# Mutating a nanobody against FliL

The surface in question lay on the flagellar protein FliL from Rhodobacterales. It consisted of short helices joined by a turn, a strand at the end of the chain, and a neighbouring loop, and our starting nanobody covered it with all three CDRs. Every structure and effect I describe is a model's prediction, untested in the laboratory.

The target: MILAPAATIAHAHETSVLPDIAFVPLEPVTITLGEVAANIHLRFTAQLEVESARKDEVTLLVPRILDVLNGYLRAVEVSELGDPNALVRLRSQMLRRIQIVTGEGRVRDLLVTEFVLN

The starting nanobody: QVQLVESGGGLVQAGGSLRLSCAASGRTFVLLYVGWFRQAPGKEREFVAAISMIRPKTYYADSVKGRFTISRDNAKNTVYLQMNSLKPEDTAVYYCAATNSLISDISDPDVYNYWGQGTQVTVSS

Predicted structure:
């Protein structure tokens, strides 16, 4: 079997003329808060901002990222949610934990699209 | 679902007082903030005050600090805005608003998911 020349693949690879940013969507994370009978859930939806070249490797890490976020969010105290800076603080904490799991240079930012009680 | 109903608006002379009420019903236990906004004719909706439903913490626009007090009565699922030392510039439709979202700017009307119908406050000079 003859493999395609590496030069052909290399010409298709370069994204210097394309946007340098890509987004990796995360499946929604839902955590039950307080008493289960009260039926109060914290719903978190987000996307990861990554460099385009890193998109595939970050996508492979999504299950590990979700595991870390589930663990973090289950430990959040309800009283923390009543602070108008809570979104900024929790986003910063989650981003830090994601970056520890994924290694430096892979995930640039966490874009929170929904963070609600329901 | 959450429903908000305002009451207590009216006509009052400058220097007078009014208390607005916002009665909440439905799944009120999911609310993180309840607040008041106002809108005068030809102007943008403006933040007035808000109260956390989780912590004993209140927030006020600079223009109303010291004159207005927001409070709540959990037994009645009602949030109040006590407005004292009213001025003609306080004339507006006052809206109760609430959100079940974590937020970064309590004064931004776009982060509030539930709105009442509004109640008119008119302060004559």
């Amino acid at each position: 079997m003859i493999l395609a020349p590496a030069a052909t693949i290399a010409h298709a690879h370069e994204t210097s003329v394309l946007p340098d940013i890509a987004f990796v969507p995360l499946e929604p994370v839902t955590i039950t808060l307080g008493e289960v009978a009260a039926n109060i859930h914290l719903r978190f939806t987000a996307q990861l901002e990554v460099e385009s070249a890193r998109k595939d490797e970050v996508t492979l890490l999504v299950p590990r990222i979700l595991d870390v976020l589930n663990g973090y969010l289950r430990a959040v105290e309800v009283s923390e949610l009543g602070d108008p800076n809570a979104l900024v603080r929790l986003r910063s904490q989650m981003l830090r934990r994601i970056q520890i799991v994924t290694g430096e240079g892979r995930v640039r930012d966490l874009l929170v699209t929904e963070f609600v009680l329901n | 679902q959450v429903q908000l109903v305002e009451s207590g608006g009216g006509l009052v002379q400058a220097g007078g007082s009014l208390r607005l009420s916002c009665a909440a019903s439905g799944r009120t236990f999911v609310l993180l903030y309840v607040g008041w906004f106002r809108q005068a004719p030809g102007k943008e909706r403006e933040f007035v005050a808000a109260i956390s439903m989780i912590r004993p913490k209140t927030y006020y626009a600079d223009s109303v600090k010291g004159r207005f007090t927001i409070s709540r009565d959990n037994a009645k699922n009602t949030v109040y805005l006590q407005m004292n030392s009213l001025k003609p510039e306080d004339t507006a439709v006052y809206y109760c608003a609430a959100t079940n979202s974590l937020i970064s700017d309590i004064s931004d009307p776009d982060v509030y998911n539930y709105w009442g119908q509004g109640t008119q406050v008119t302060v004559s000079s």

Numbering is sequential along each chain, rather than by an antibody scheme. Initially, CDR1 spanned the target's I40, the L81 to P84 stretch, L117 and N118. CDR2 met target V78, G82 and P84, while CDR3 paired its backbone with the target strand at F115 and L117. A script chose the mutations, all in the binder, and each mutant was compared with the best design so far, the incumbent.

## I54V

The I54V mutant was predicted to bind on a par with the incumbent, so we kept the starting design. In CDR2, isoleucine had rested against target V78 and G82. Valine, one carbon shorter, met V78 and S79, and the binder's R55 also reached S79. It looked like an even trade.

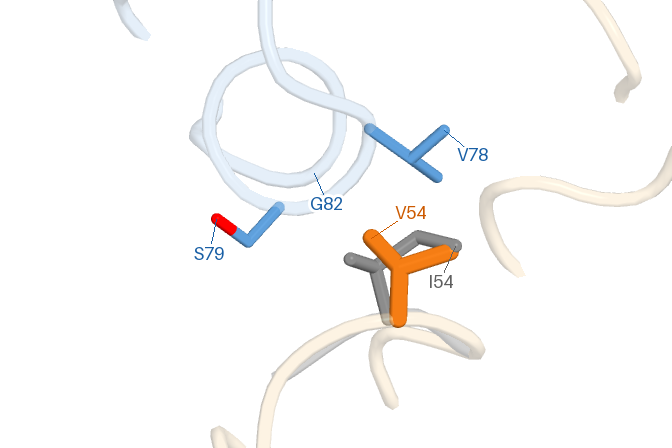
I54V beside target V78, S79 and G82, with the old side chain gray, the new one orange and the target's residues blue. Here and below, any dashes link polar atoms that lie close in one sampled model; the text counts only contacts that most of the models share.

## N100V+L102F

In silico, N100V+L102F lowered affinity drastically and was dropped. In CDR3, N100 had hydrogen-bonded to the backbone of target L117, while L102 lay against target L81, A86 and F115 and paired with the F115 backbone. The mutant could not be placed reliably on the target. Losing the polar amide or crowding in a ring might each have disturbed the strand pairing.

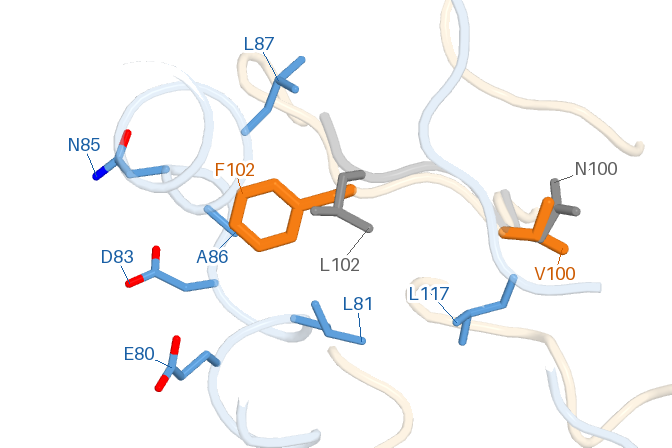
N100V+L102F laid onto the earlier design's pose, with target residues including L81, A86, L87 and L117.

## S104F

Following S104F, the binder was expected to hold the target less tightly, and the incumbent stayed. This CDR3 serine had only grazed target P84, L87 and V88. Phenylalanine found no consistent partner, and in CDR1, L32 lost its packing with target L81 and Y33 with target G82. The bulky ring may have nudged the binder out of position.

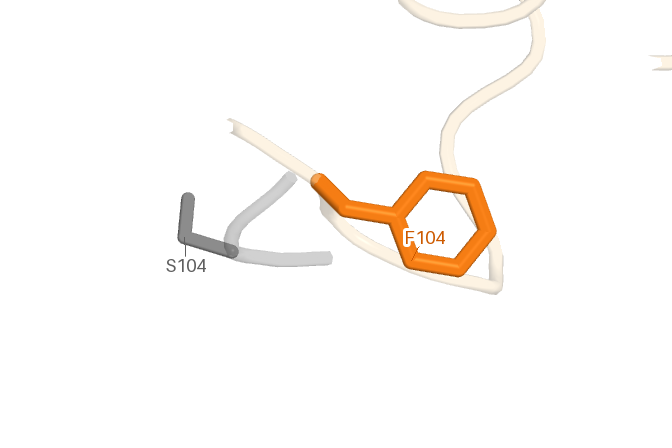
S104F, with the old binder laid onto the new pose and no target residue close enough to draw.

## L102V

Incorporating L102V boosted predicted affinity, and this mutant became the incumbent. Valine kept leucine's contacts with target L81, A86 and F115, including the backbone pairing, and added L87. The binder's I106 also settled against target P84. Notice that the smaller residue touched more of the target. Valine favors strand geometry, and its compact shape probably suited this hydrophobic site.

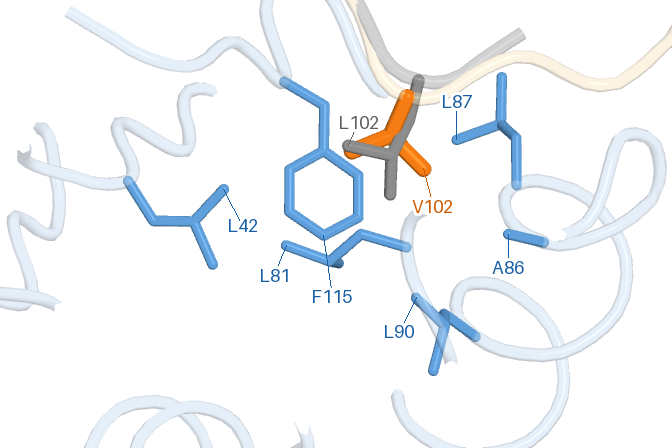
L102V among target L42, L81, A86, L87, L90 and F115.

## S104R

Modeling suggested that the binder lost affinity upon S104R, which was not kept. Serine now lay against target L87, and arginine did the same, so the contacts did not explain the loss. Taken with the phenylalanine result, it suggested that this position preferred a small side chain.

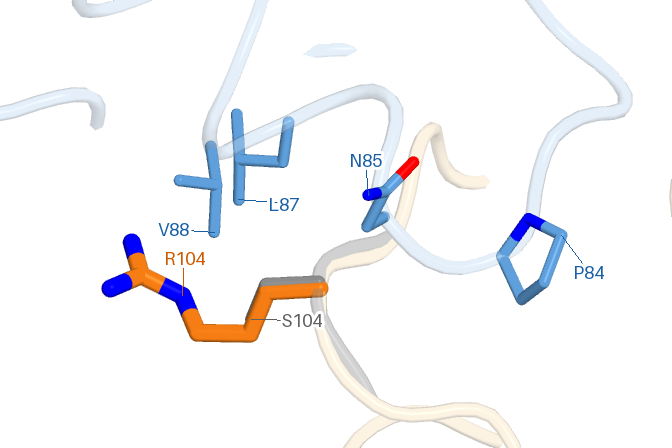
S104R near target P84, N85, L87 and V88.

## V30Y+L32F

V30Y+L32F, within CDR1, disfavored binding in the model and was discarded. Tyrosine touched target L117 and N118, as valine had. Phenylalanine extended leucine's contact with L117 to target L81 and G82, but the binder's Y33 lost its hydrogen bond to the target D83 backbone. The rings may have been too bulky together, although neither could be blamed individually.

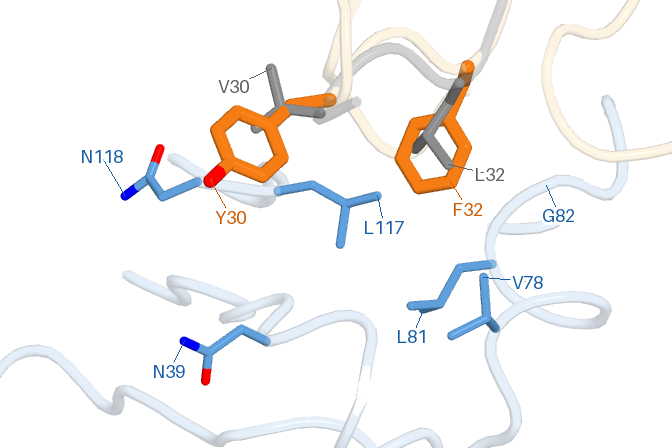
V30Y+L32F with target N39, V78, L81, G82, L117 and N118.

## L32Q+Y33F

The L32Q+Y33F mutant would presumably bind as well as the incumbent, which remained in place. Glutamine stayed against target L117 and added a hydrogen bond to the target L81 backbone. Phenylalanine, lacking a hydroxyl, gave up tyrosine's bonds to the backbone of target G82 and D83, yet its ring covered G82, D83 and P84. Either the changes offset each other, or the hydroxyl mattered little.

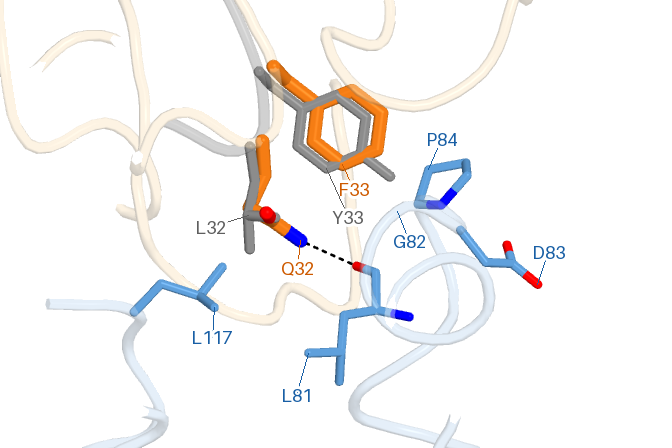
L32Q+Y33F with target L81, G82, D83, P84 and L117.

## V30D+S101N

In silico, V30D+S101N cut affinity sharply, and we left it behind. Aspartate kept valine's neighbours, target L117 and N118, but the binder's F29 came away from target I40. In CDR3, asparagine met target V116, whereas serine had only brushed F115 and V116. A charge beside a leucine is costly to strip of water, which made aspartate my suspect, though it was never tried alone.

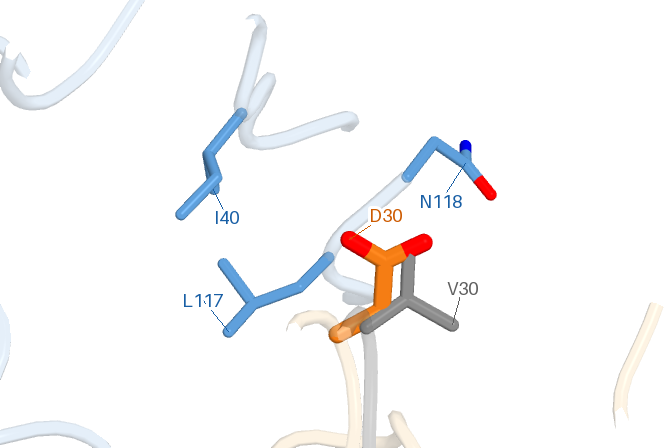
The V30D mutation beside target I40, L117 and N118.

## I54W+I103M

Following I54W+I103M, the binder was expected to bind about as tightly as before, so neither mutation was adopted. Tryptophan kept target V78 and exchanged L81 and G82 for I40. In CDR3, I103 had lain against target P84 and made backbone hydrogen bonds with A86 and L87, while methionine merely skimmed that stretch. The binder's I106 also left P84.

Meanwhile, binder R27 gained a hydrogen bond to the target N118 backbone, and binder R55 formed a salt bridge with target D83. Gains and losses apparently cancelled.

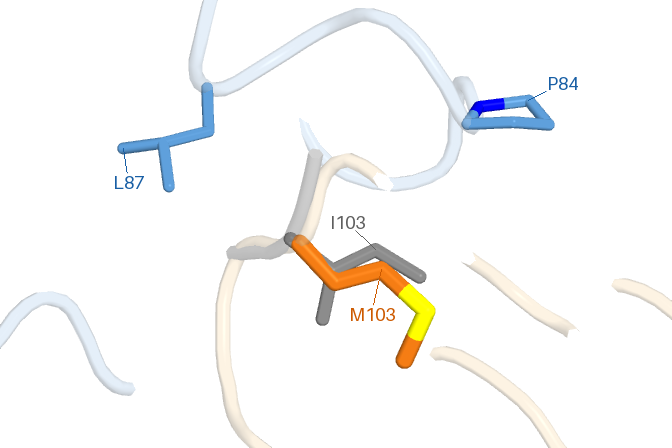
The I103M mutation near target P84 and L87.

## I54T

Incorporating I54T raised predicted affinity, giving us a new incumbent that also carried L102V. Isoleucine had made only packing contacts, with target V78, L81 and G82. Threonine sat against V78 and S79 and hydrogen-bonded to the backbone of S79 and G82. Binder S52 and R27 gained bonds to the target backbone at G82 and N118, respectively, although V102 lost target A86, and I103 lost its hold on target P84 and L87.

Valine has nearly the same shape and had been neutral earlier, so the hydroxyl was the likely advantage. Helix ends often expose backbone groups that need such a partner.

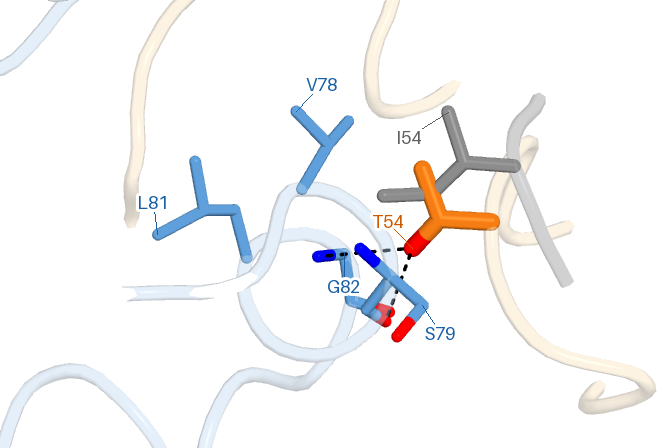
I54T with target V78, S79, L81 and G82.

## I103P

Modeling suggested a severe loss of affinity upon I103P, and the incumbent stood. Isoleucine had been only lightly touching target D83, P84 and L87, and proline just grazed P84. Binder S101 gained target V116, but T54 lost target V78. Those shifts hardly explained so large a drop. Proline lacks a backbone amide hydrogen and restricts the chain, so it may have distorted CDR3.

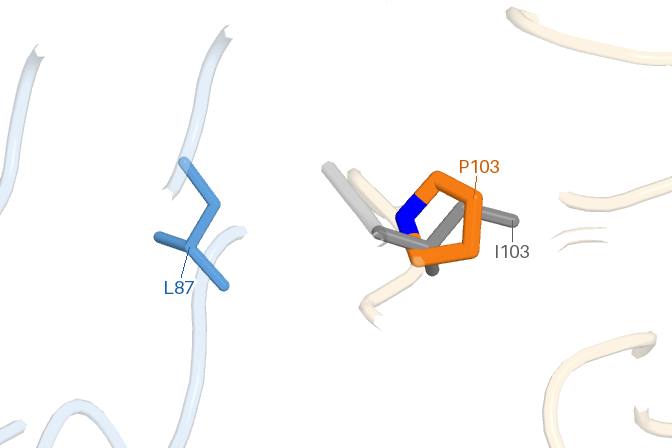
I103P beside target L87.

## D110N

D110N, further along CDR3, had a neutral influence on predicted binding and was not retained. Neither aspartate nor asparagine made lasting contact with the target, so removing the charge presumably changed little at the interface.

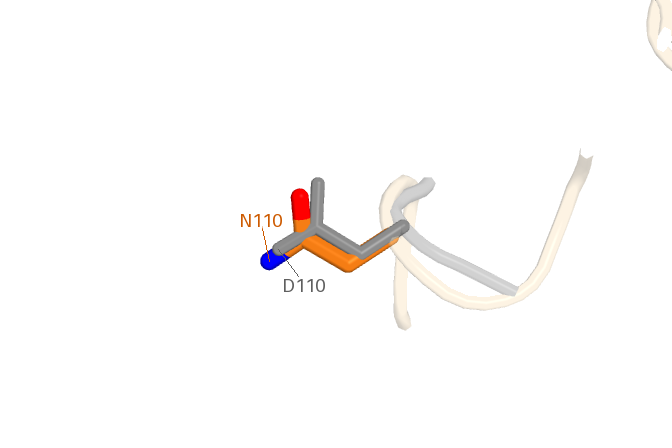
D110N, with no target residue near enough to be drawn.

## N100H+S101L

The N100H+S101L mutant was predicted to bind more weakly than the incumbent and was set aside. Histidine preserved asparagine's hydrogen bonds with the target L117 backbone and added a bond to N118. Leucine lay against target V116, which serine had only brushed. The contacts looked richer, so they explained neither the loss nor which mutation caused it.

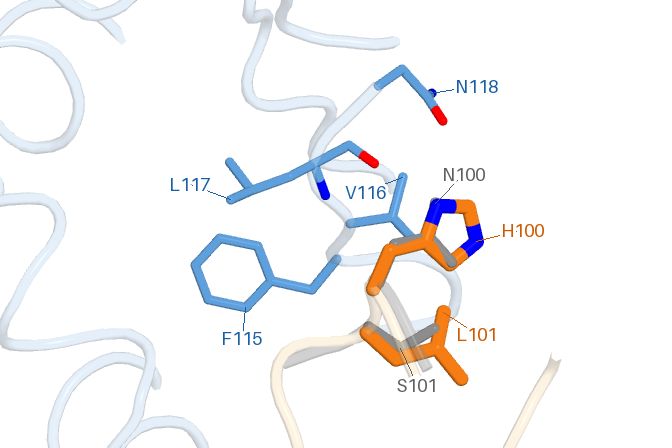
N100H+S101L along target F115, V116, L117 and N118.

## V30I

In silico, V30I did not appreciably alter affinity, so valine stayed. Both side chains rested against target L117 and N118. This part of CDR1 seemed to tolerate a slightly larger aliphatic residue without profiting from it.

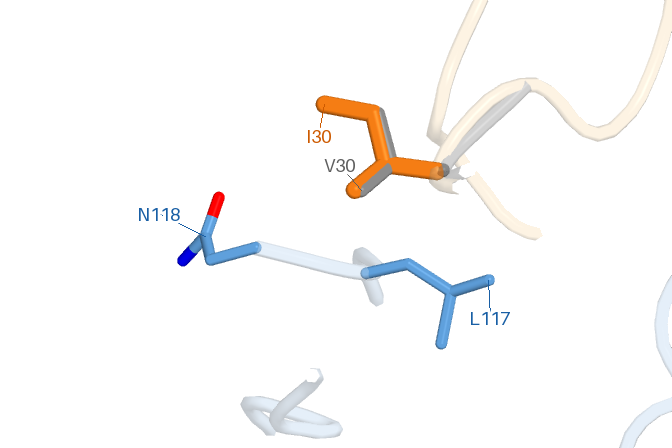
V30I against target L117 and N118.

## I106L

Following I106L, the binder was expected to hold the target as tightly as the incumbent did, and we kept isoleucine. Leucine turned a glancing CDR3 contact with target P84 into a firmer one. Either isomer apparently offered a suitable nonpolar surface to the proline ring.

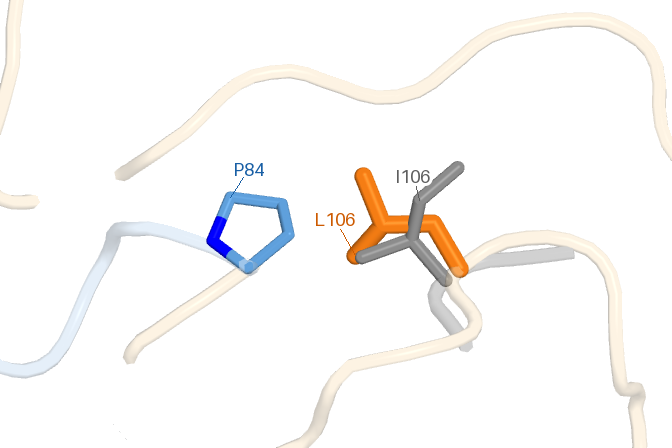
I106L next to target P84.

## Y33F+S101R

Incorporating Y33F+S101R boosted predicted affinity, and both mutations joined I54T and L102V in the incumbent. Phenylalanine again gave up the hydrogen bonds to the backbone of target G82 and D83 while still covering G82, D83 and P84. Arginine lay against target V116, which its long aliphatic stem could suit better than serine. Binder V102 regained target A86, and I103 recovered both target P84 and its backbone bond with L87.

CDR3 thus seemed better seated, but neither mutation could claim the credit alone. Asparagine and leucine at 101 had also reached V116 in mutants that fared worse, so that contact was no guarantee.

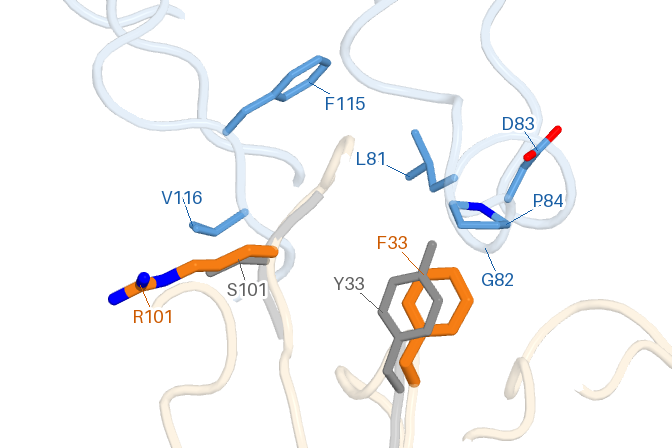
Y33F+S101R with target L81, G82, D83, P84, F115 and V116.

## R55Y+I106A

Modeling suggested that the binder lost affinity upon R55Y+I106A, so both were rejected. In CDR2, R55 had lain against target S79 and D83, hydrogen-bonding to the S79 backbone and forming a salt bridge with D83, despite the like charge of target R89 nearby. Tyrosine kept only the packing against D83.

Alanine at 106 no longer reached target P84, and binder F33, V102 and I103 lost their packing with target D83, A86 and P84, respectively. The missing salt bridge and the thinner nonpolar cover were both plausible causes.

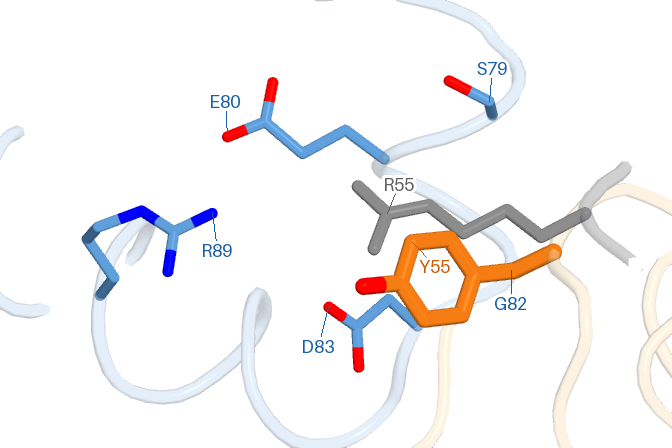
The R55Y mutation with target S79, E80, G82, D83 and R89.

## T54G

T54G, within CDR2, disfavored binding in the model, and threonine stayed. Glycine kept no stable contact, forfeiting the packing with target V78 and S79 and the hydrogen bonds to the backbone of S79 and G82. Binder R55 also lost S79 and its salt bridge with target D83. Threonine had probably both gripped the target and steadied its neighbour.

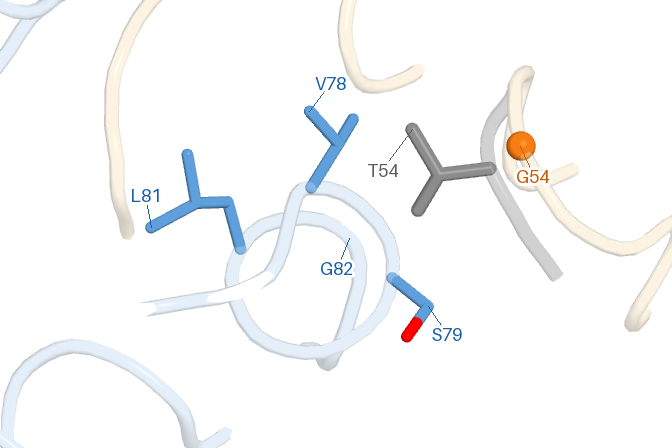
T54G near target V78, S79, L81 and G82.

## The resulting design

The best design overall carried Y33F+I54T+S101R+L102V. It was predicted to bind far better than the starting nanobody, with a confidently modelled interface.

Its sequence: QVQLVESGGGLVQAGGSLRLSCAASGRTFVLLFVGWFRQAPGKEREFVAAISMTRPKTYYADSVKGRFTISRDNAKNTVYLQMNSLKPEDTAVYYCAATNRVISDISDPDVYNYWGQGTQVTVSS

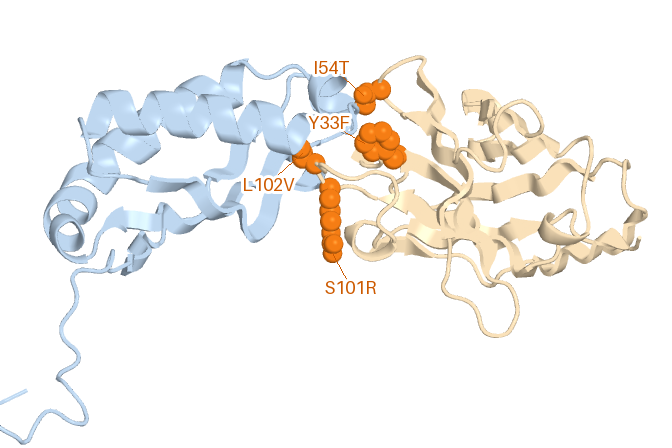
The whole final complex, with the target pale blue, the binder pale orange and the side chains that differ from the start as orange spheres.

## What this surface asked of a binder

The predictions favored a CDR3 paired with the target strand, with binder N100 at target L117 and a compact valine at 102 among target L81, A86, L87 and F115. In CDR2, they favored threonine at 54, offering a hydroxyl to the target backbone around S79 and G82, beside an arginine at 55 that met target D83. These single substitutions at 102 and 54 were the clearest lessons, since F33 and R101 improved the prediction only as a tested pair.

The rest of the favored interface was largely nonpolar. Binder F33, Y59, I103 and I106 surrounded target P84, with leucine an acceptable alternative at 106. Valine or isoleucine at 30 covered target L117 alongside binder L32, and binder F29 met target I40.

The predictions argued against proline at binder position 103, glycine at 54, and large residues at 104. With less certainty, because the mutations came in pairs, they also argued against a charge at 30, rings at both 30 and 32, a ring at 102, replacing N100, and giving up R55 while shortening I106. Overall, they favored modest side chains that fitted closely and satisfied the target's exposed backbone, and extra contacts alone did not reliably help.